Reshaping a nanobody against thioredoxin

The starting design is a nanobody (VHH) modelled against a thioredoxin from the Terrabacteria group. Every structure and outcome here is computed, and none comes from measurement.

Target: MDLKNIENSNINLILEKNKVIILEFYTAWCPTCKMVAMALEEFEENHPEVFVLQVNADEFKDIANIYKVRTAPTILFIYHSNIYESHQGFIDVEELEEIINRIPKE

Starting binder: QVQLVEYGGGSVQAGGYLRLSCVASGSISSIFIMGWYRQAPGKERELVASILDSGSTYYADSVKGRFTISRDNAKNTVYLQMNSLKPEDTAVYYCAADLSRYPNELYWGQGTQVTVSS

Predicted complex (target, then binder):
């Protein structure tokens, strides 16, 4: 899901309602970001317990600054509203699986 | 320094085909991702297709099934086979490359014109 399509761009509500979130920051001029988006789409199909949120870092600069995002793509793994792990650059489905599987299941 | 040069643009009738190539030169050990953008008059530049060094590909929905991206890693060259061309495909096509999976500055070609007549 892209933050631009969420009512009032309310990221705080998403953080409150979802235990496990993948937060991906992208830009329009980033071919690697499209590859990550494809990996996230494939990942989502098999992981309904994980909320995938995509944020255009140029449109939402204040949010990118809050999370200290300086490069794209940047992928944040969030557990109970806190950053569990941060990844910069390309990531594939296998790597997404590995990181998510490390997050506590309870 | 890295330079990208596009080849193979031109004019073709609707339903026709063209093959673009882009050659990267300079101080290059490897290229992580290569891709094609296009810009039509009055529109923003859009990503058409991209390909990783591994061979994994992305295609914009507007070109899926008609365009095929491929690369020759030994020659630092990316290709775009464009089939079933439509007037809507008329644009300047730009090659882009990023050398590393860690985000860095993109290299861009100067562009090549593709014109599709009805």

Numbering runs sequentially along each chain, without an antibody scheme. The binder's framework residues Y37, R45 and W108 gather around target W29. CDR1 and CDR2 cover the target helix bearing P31, K34, M35 and M38, along with loop residue F90, while CDR3 reaches target P31, Q88, F90 and E95. Each variant is made from, and compared with, the baseline, meaning the best design so far.

Problem. Binder Y58 rests against target K34, M35 and M38. Does Y58N reduce predicted binding?

Solution. Yes, sharply. No reliable pose emerges, perhaps because the smaller asparagine leaves too little of the helix covered in this design.

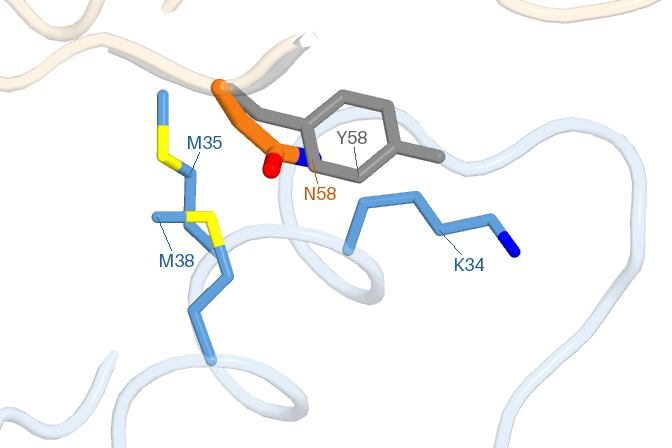
Y58N overlaid on the earlier pose, with the old side chain gray, the new one orange, and target K34, M35 and M38 blue. The close-ups each come from a single predicted structure, whose polar contacts are dashed; the description keeps to bonds found in a majority of the models.

Problem. Binder F32 lies against target F90. Does F32W render the modelled binder less effective?

Solution. Yes, far less effective. Its placement becomes uncertain, and the larger ring may not fit beside F90.

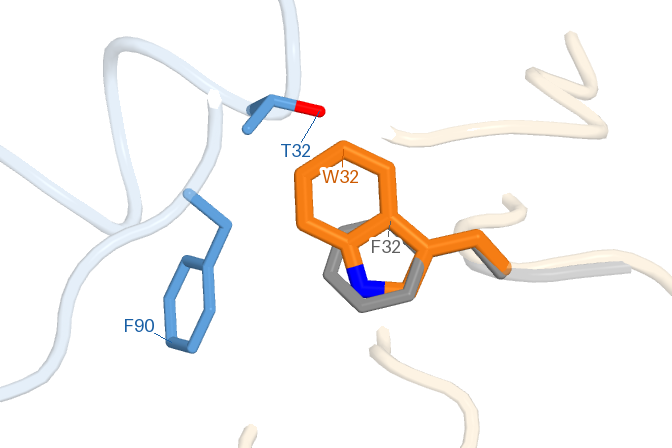
F32W overlaid on the earlier pose, with target T32 and F90.

Problem. Binder T57 grazes target M35 and M38, while R101 contacts target F90, hydrogen-bonds to its backbone and forms a salt bridge with E95. After T57Y+R101W, how well is the nanobody expected to bind?

Solution. Probably much less well, with no dependable pose. Losing arginine's charge could matter, but the two mutations cannot be separated.

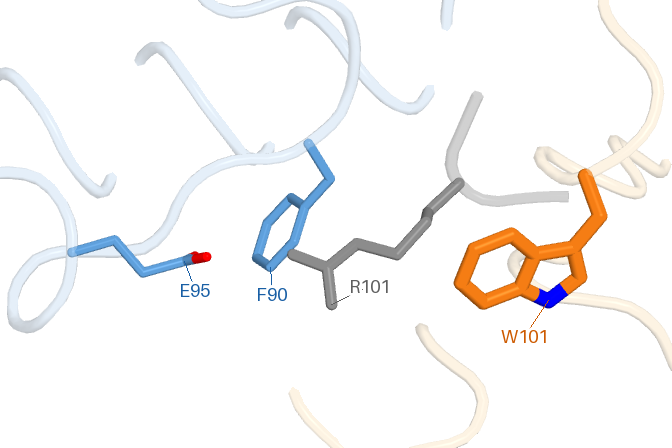
R101W overlaid on the earlier pose, with target F90 and E95.

Problem. Binder I33 sits against target P31 and M35. Would I33F make the binder better?

Solution. Probably not; it looks far worse. The pose is unresolved, possibly because a ring crowds the helix.

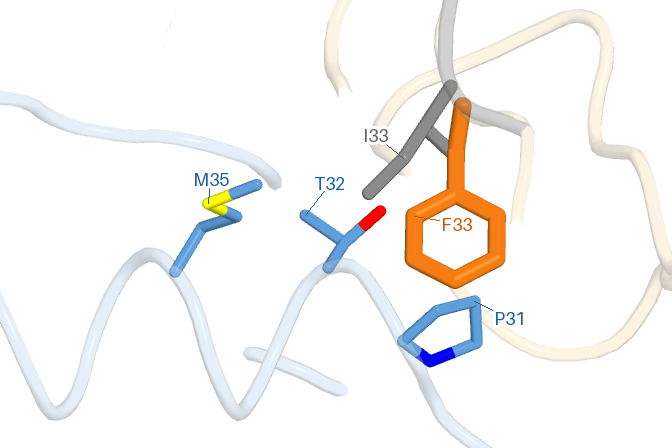
I33F overlaid on the earlier pose, with target P31, T32 and M35.

Problem. Binder D98 has no consistent partner on the target. Would D98E likely compromise the binder's hold?

Solution. Unlikely; the predicted hold tightens. The longer side chain just reaches target P31 and T32. Binder Y37 also gains a hydrogen bond to target W29's backbone, and binder P103 meets target Q88, suggesting better seating overall. D98E joins the baseline.

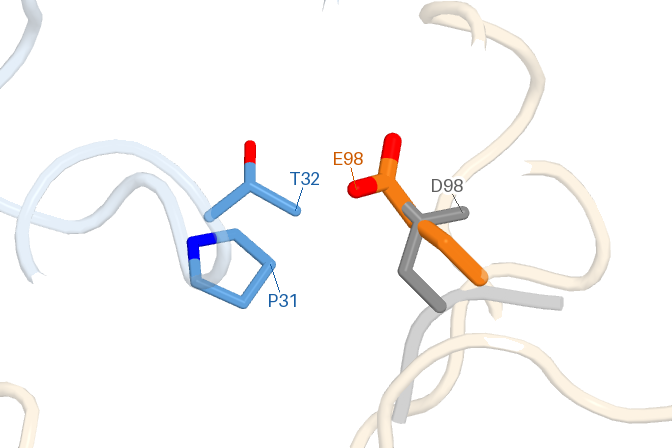
D98E with target P31 and T32.

Problem. Binder Y58 still covers target K34, M35 and M38. With E98 present, would you expect Y58N to loosen the hold?

Solution. Yes, the computed hold loosens greatly, and no clear pose remains. The helix apparently still depends on tyrosine's coverage.

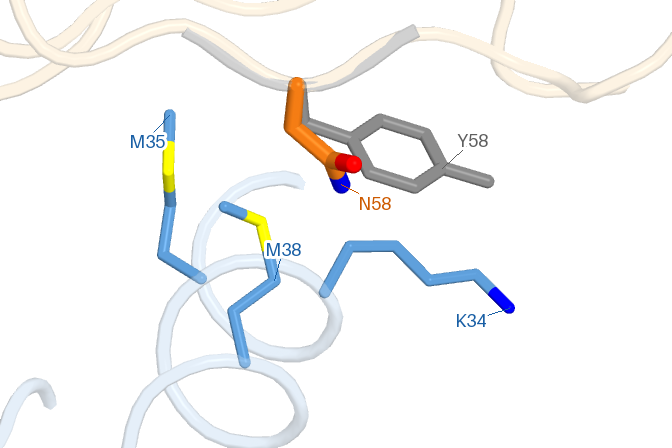
Y58N overlaid on the earlier pose, with target K34, M35 and M38.

Problem. Binder F32 now contacts target T32 and F90, and binder S50 brushes target P31 and M35. Does F32M+S50G reduce predicted binding?

Solution. Yes, severely, leaving the placement in doubt. Losing the ring, adding a flexible glycine, or both could be responsible.

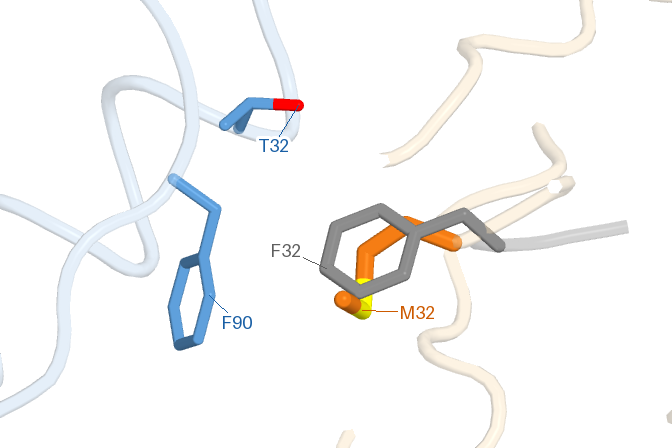
F32M with target T32 and F90.

Problem. Binder S50 only skims target P31 and M35. Does S50L render the modelled binder less effective?

Solution. No, more effective. Leucine settles against target P31, K34 and M35, probably filling a largely nonpolar gap. Binder E98 gains a hydrogen bond to target T32's backbone, while Y58 gives up target M35. S50L is carried forward.

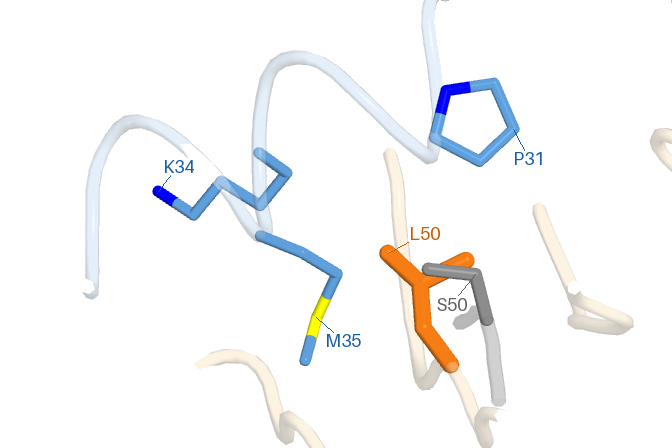
S50L with target P31, K34 and M35.

Problem. Binder E98 and L106 both contact target P31, and E98 hydrogen-bonds to target T32's backbone and side chain. After E98H+L106D, how well is the nanobody expected to bind?

Solution. Probably far less well. No convincing pose appears. Disrupting the T32 bonds is a plausible cause, though neither mutation is tested alone.

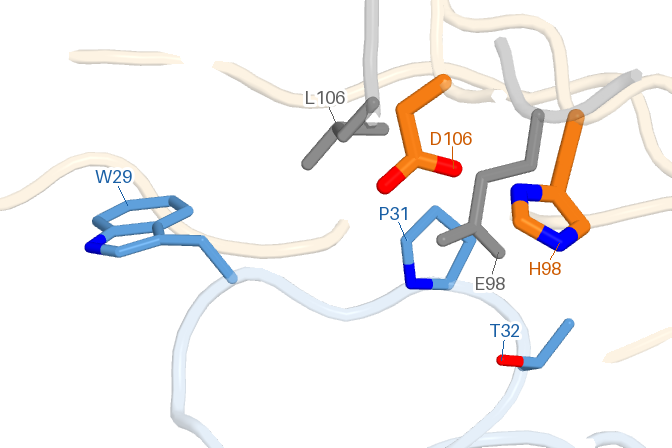
E98H+L106D with target W29, P31 and T32.

Problem. Binder Y58 now rests on target K34 and M38. Would Y58N make this baseline better?

Solution. Probably not; it looks unchanged. N58 hydrogen-bonds to target K34's backbone and contacts M35 and M38, while binder Y37 picks up target P31. Binder L50 now covers the helix, which may explain why a previously damaging mutation is tolerated. The baseline keeps Y58.

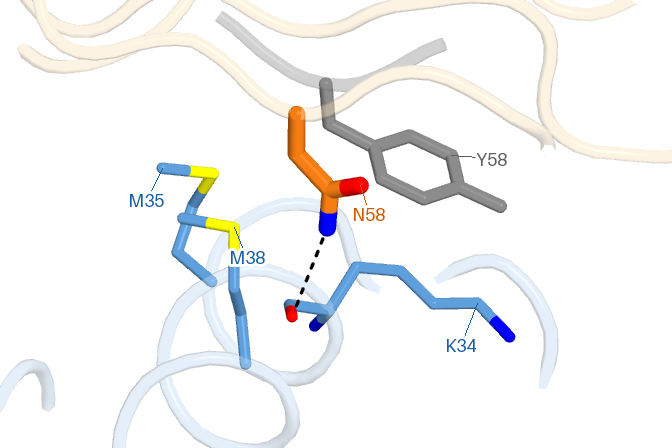
Y58N with target K34, M35 and M38.

Problem. Binder L52 bridges target M35 and F90, and binder T57 lightly touches target M35 and M38. Would L52Y+T57I likely compromise the hold?

Solution. Yes, the predicted hold weakens greatly, with no trustworthy pose. Tyrosine may be too bulky here, although T57I could contribute.

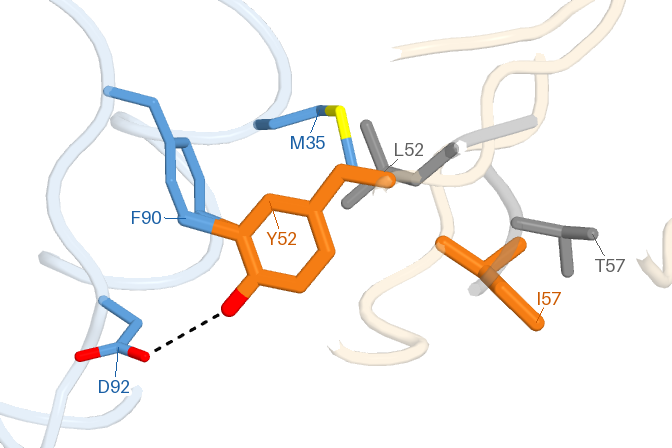
L52Y+T57I with target M35, F90 and D92.

Problem. Binder I33 leans on target P31. Would you expect I33E to loosen the hold?

Solution. Yes, the computed hold loosens drastically, and the placement is unclear. Burying a charge against proline is probably costly.

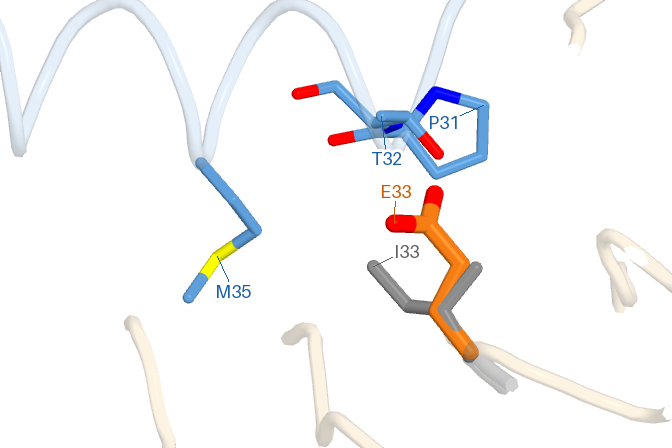
I33E overlaid on the earlier pose, with target P31, T32 and M35.

Problem. Binder L52 touches target M35 and F90. Does L52F reduce predicted binding?

Solution. Yes, greatly, and no settled pose results. Phenylalanine is also hydrophobic, so leucine's size and shape seem to matter.

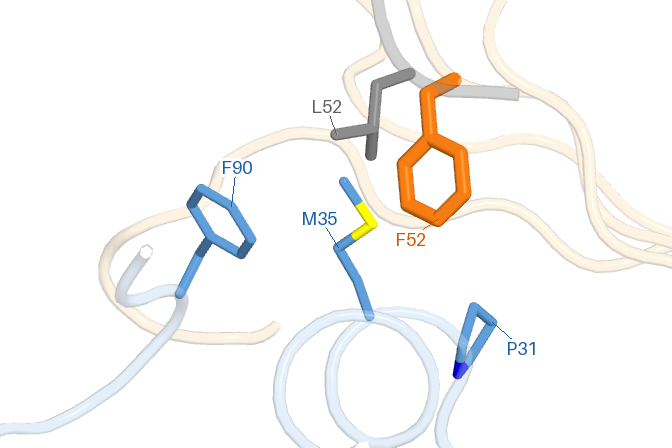
L52F with target P31, M35 and F90.

Problem. Binder L50 nestles against target P31, K34 and M35. Does L50G render the modelled binder less effective?

Solution. Yes, far less effective, with no reliable placement. Glycine presumably empties the space that leucine fills.

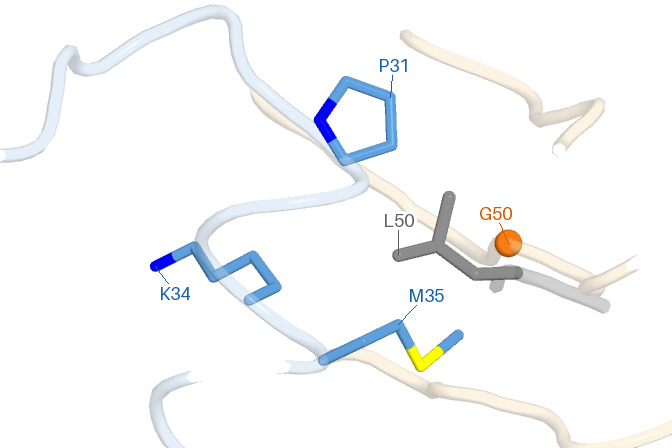
L50G with target P31, K34 and M35.

Problem. Binder F32 contacts target F90. After F32L, how well is the nanobody expected to bind?

Solution. Probably much less well, and the pose is doubtful. Taken with F32W, this suggests a site fitted to phenylalanine's flat ring.

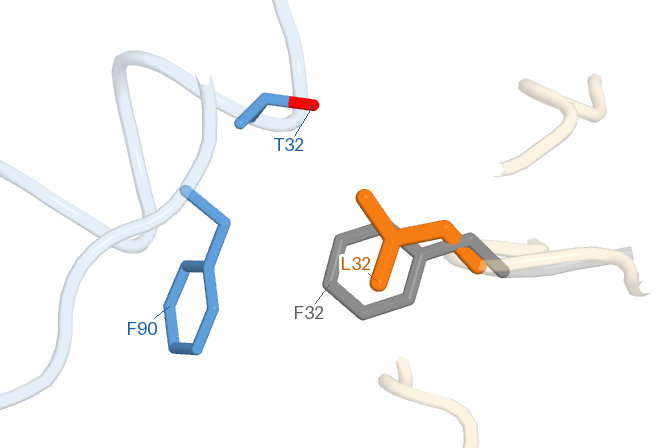
F32L with target T32 and F90.

Problem. Binder L106 lies against target P31. Would L106Y make the binder better?

Solution. Probably not; it looks far worse. Tyrosine reaches target C30 as well as P31, but binder E98 loses its P31 contact and its bond to T32's backbone. The ring may displace a more useful neighbour.

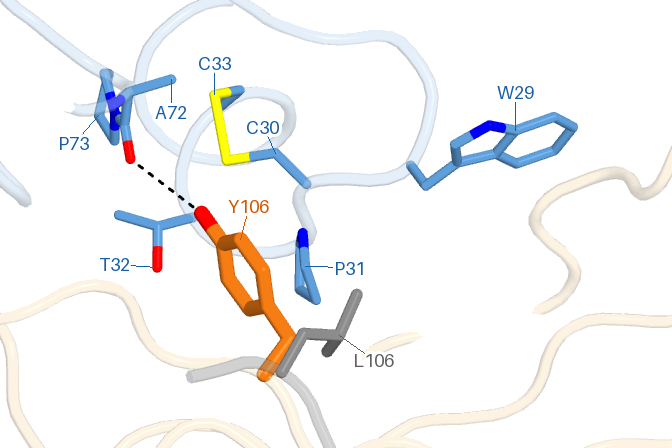
L106Y with target residues including W29, C30, P31 and T32.

Problem. Binder R101 lies along target F90, hydrogen-bonds to its backbone and pairs with target E95. Would R101K likely compromise the hold?

Solution. Yes, the predicted loss is large. Lysine makes no lasting contact. Binder P103 leaves target T71 and Q88, and E98 loses its bond to target T32's backbone, although binder N104 gains one to target A72's backbone. Positive charge alone seems unable to replace arginine's reach and hydrogen bonding.

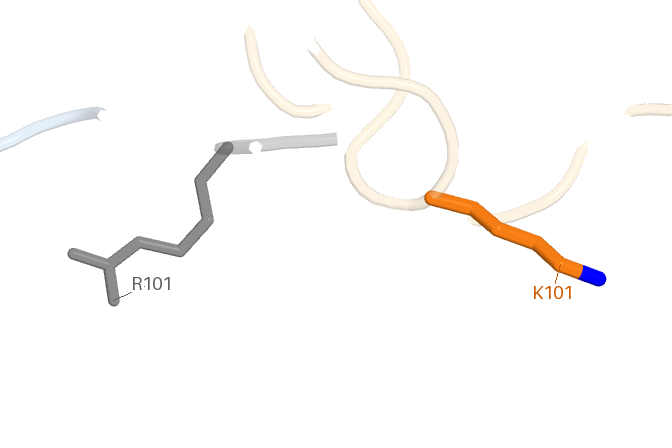
R101K, with the earlier binder overlaid on the new pose.

Problem. Binder S56 has no regular target contact, while Y58 touches target K34 and M38. Would you expect S56R+Y58N to loosen the hold?

Solution. No, the computed hold tightens. R56 reaches target M38, N58 again bonds to target K34's backbone and contacts M35 and M38, and binder Y37 meets target P31. Since Y58N alone is neutral on this baseline, the long arginine probably supplies the gain, at least alongside N58. Both mutations are kept.

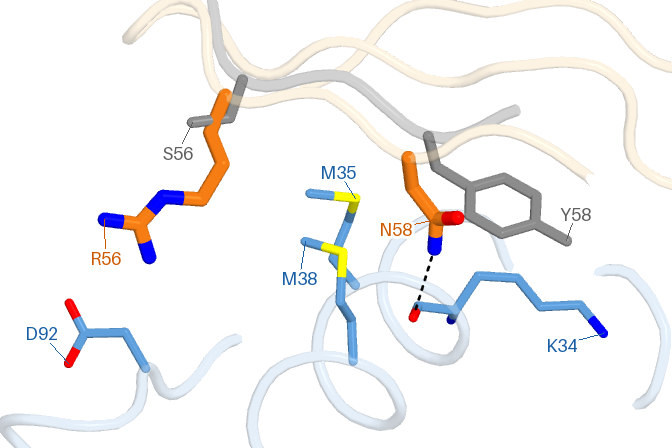
S56R+Y58N with target K34, M35, M38 and D92.

Problem. Binder L106 still rests on target P31. Does L106E reduce predicted binding?

Solution. No, it increases it. Glutamate keeps the same P31 contact, so the contacts do not explain the gain. L106E joins the baseline.

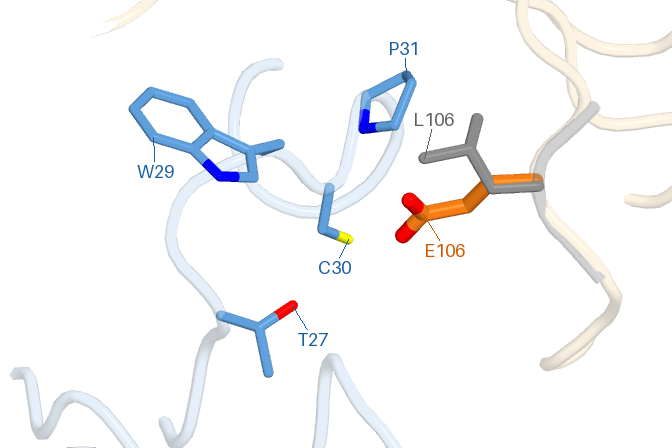
L106E with target T27, W29, C30 and P31.

The best design overall carries S50L+S56R+Y58N+D98E+L106E. It is predicted to bind far better than the start, and its interface is modelled with confidence.

Final binder: QVQLVEYGGGSVQAGGYLRLSCVASGSISSIFIMGWYRQAPGKERELVALILDSGRTNYADSVKGRFTISRDNAKNTVYLQMNSLKPEDTAVYYCAAELSRYPNEEYWGQGTQVTVSS

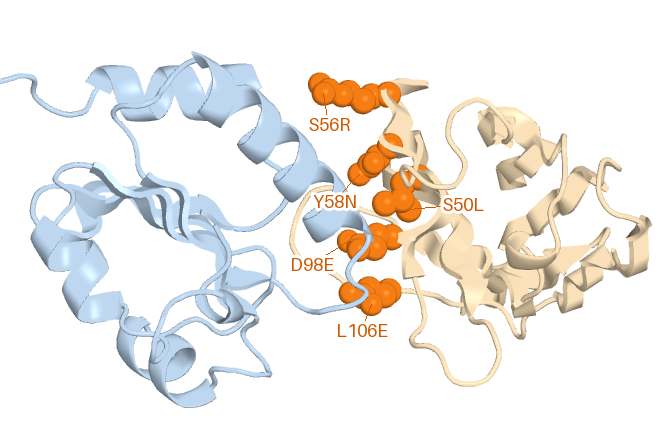
The final complex, with the target pale blue, the binder pale orange, and side chains that differ from the start as orange spheres.

Against this target, the predictions favor closely fitted nonpolar side chains over P31, M35 and F90: phenylalanine at binder position 32, isoleucine at 33, and leucine at 50 and 52. Binder Y37, R45 and W108 surround target W29, though no variant tests them.

Around this core, they favor polar side chains with sufficient reach. Binder E98 hydrogen-bonds to target T32, and binder R101 engages target F90 and E95. Binder R56 rests on target M38 and, in the final model, forms a salt bridge with E42. Glutamate is preferred at binder position 106, and asparagine is tolerated at 58 only once L50 is present.

The predictions argue against aromatic rings at binder positions 33, 52 and 106, a negative charge at 33, glycine at 50, and even conservative replacements of F32 or R101.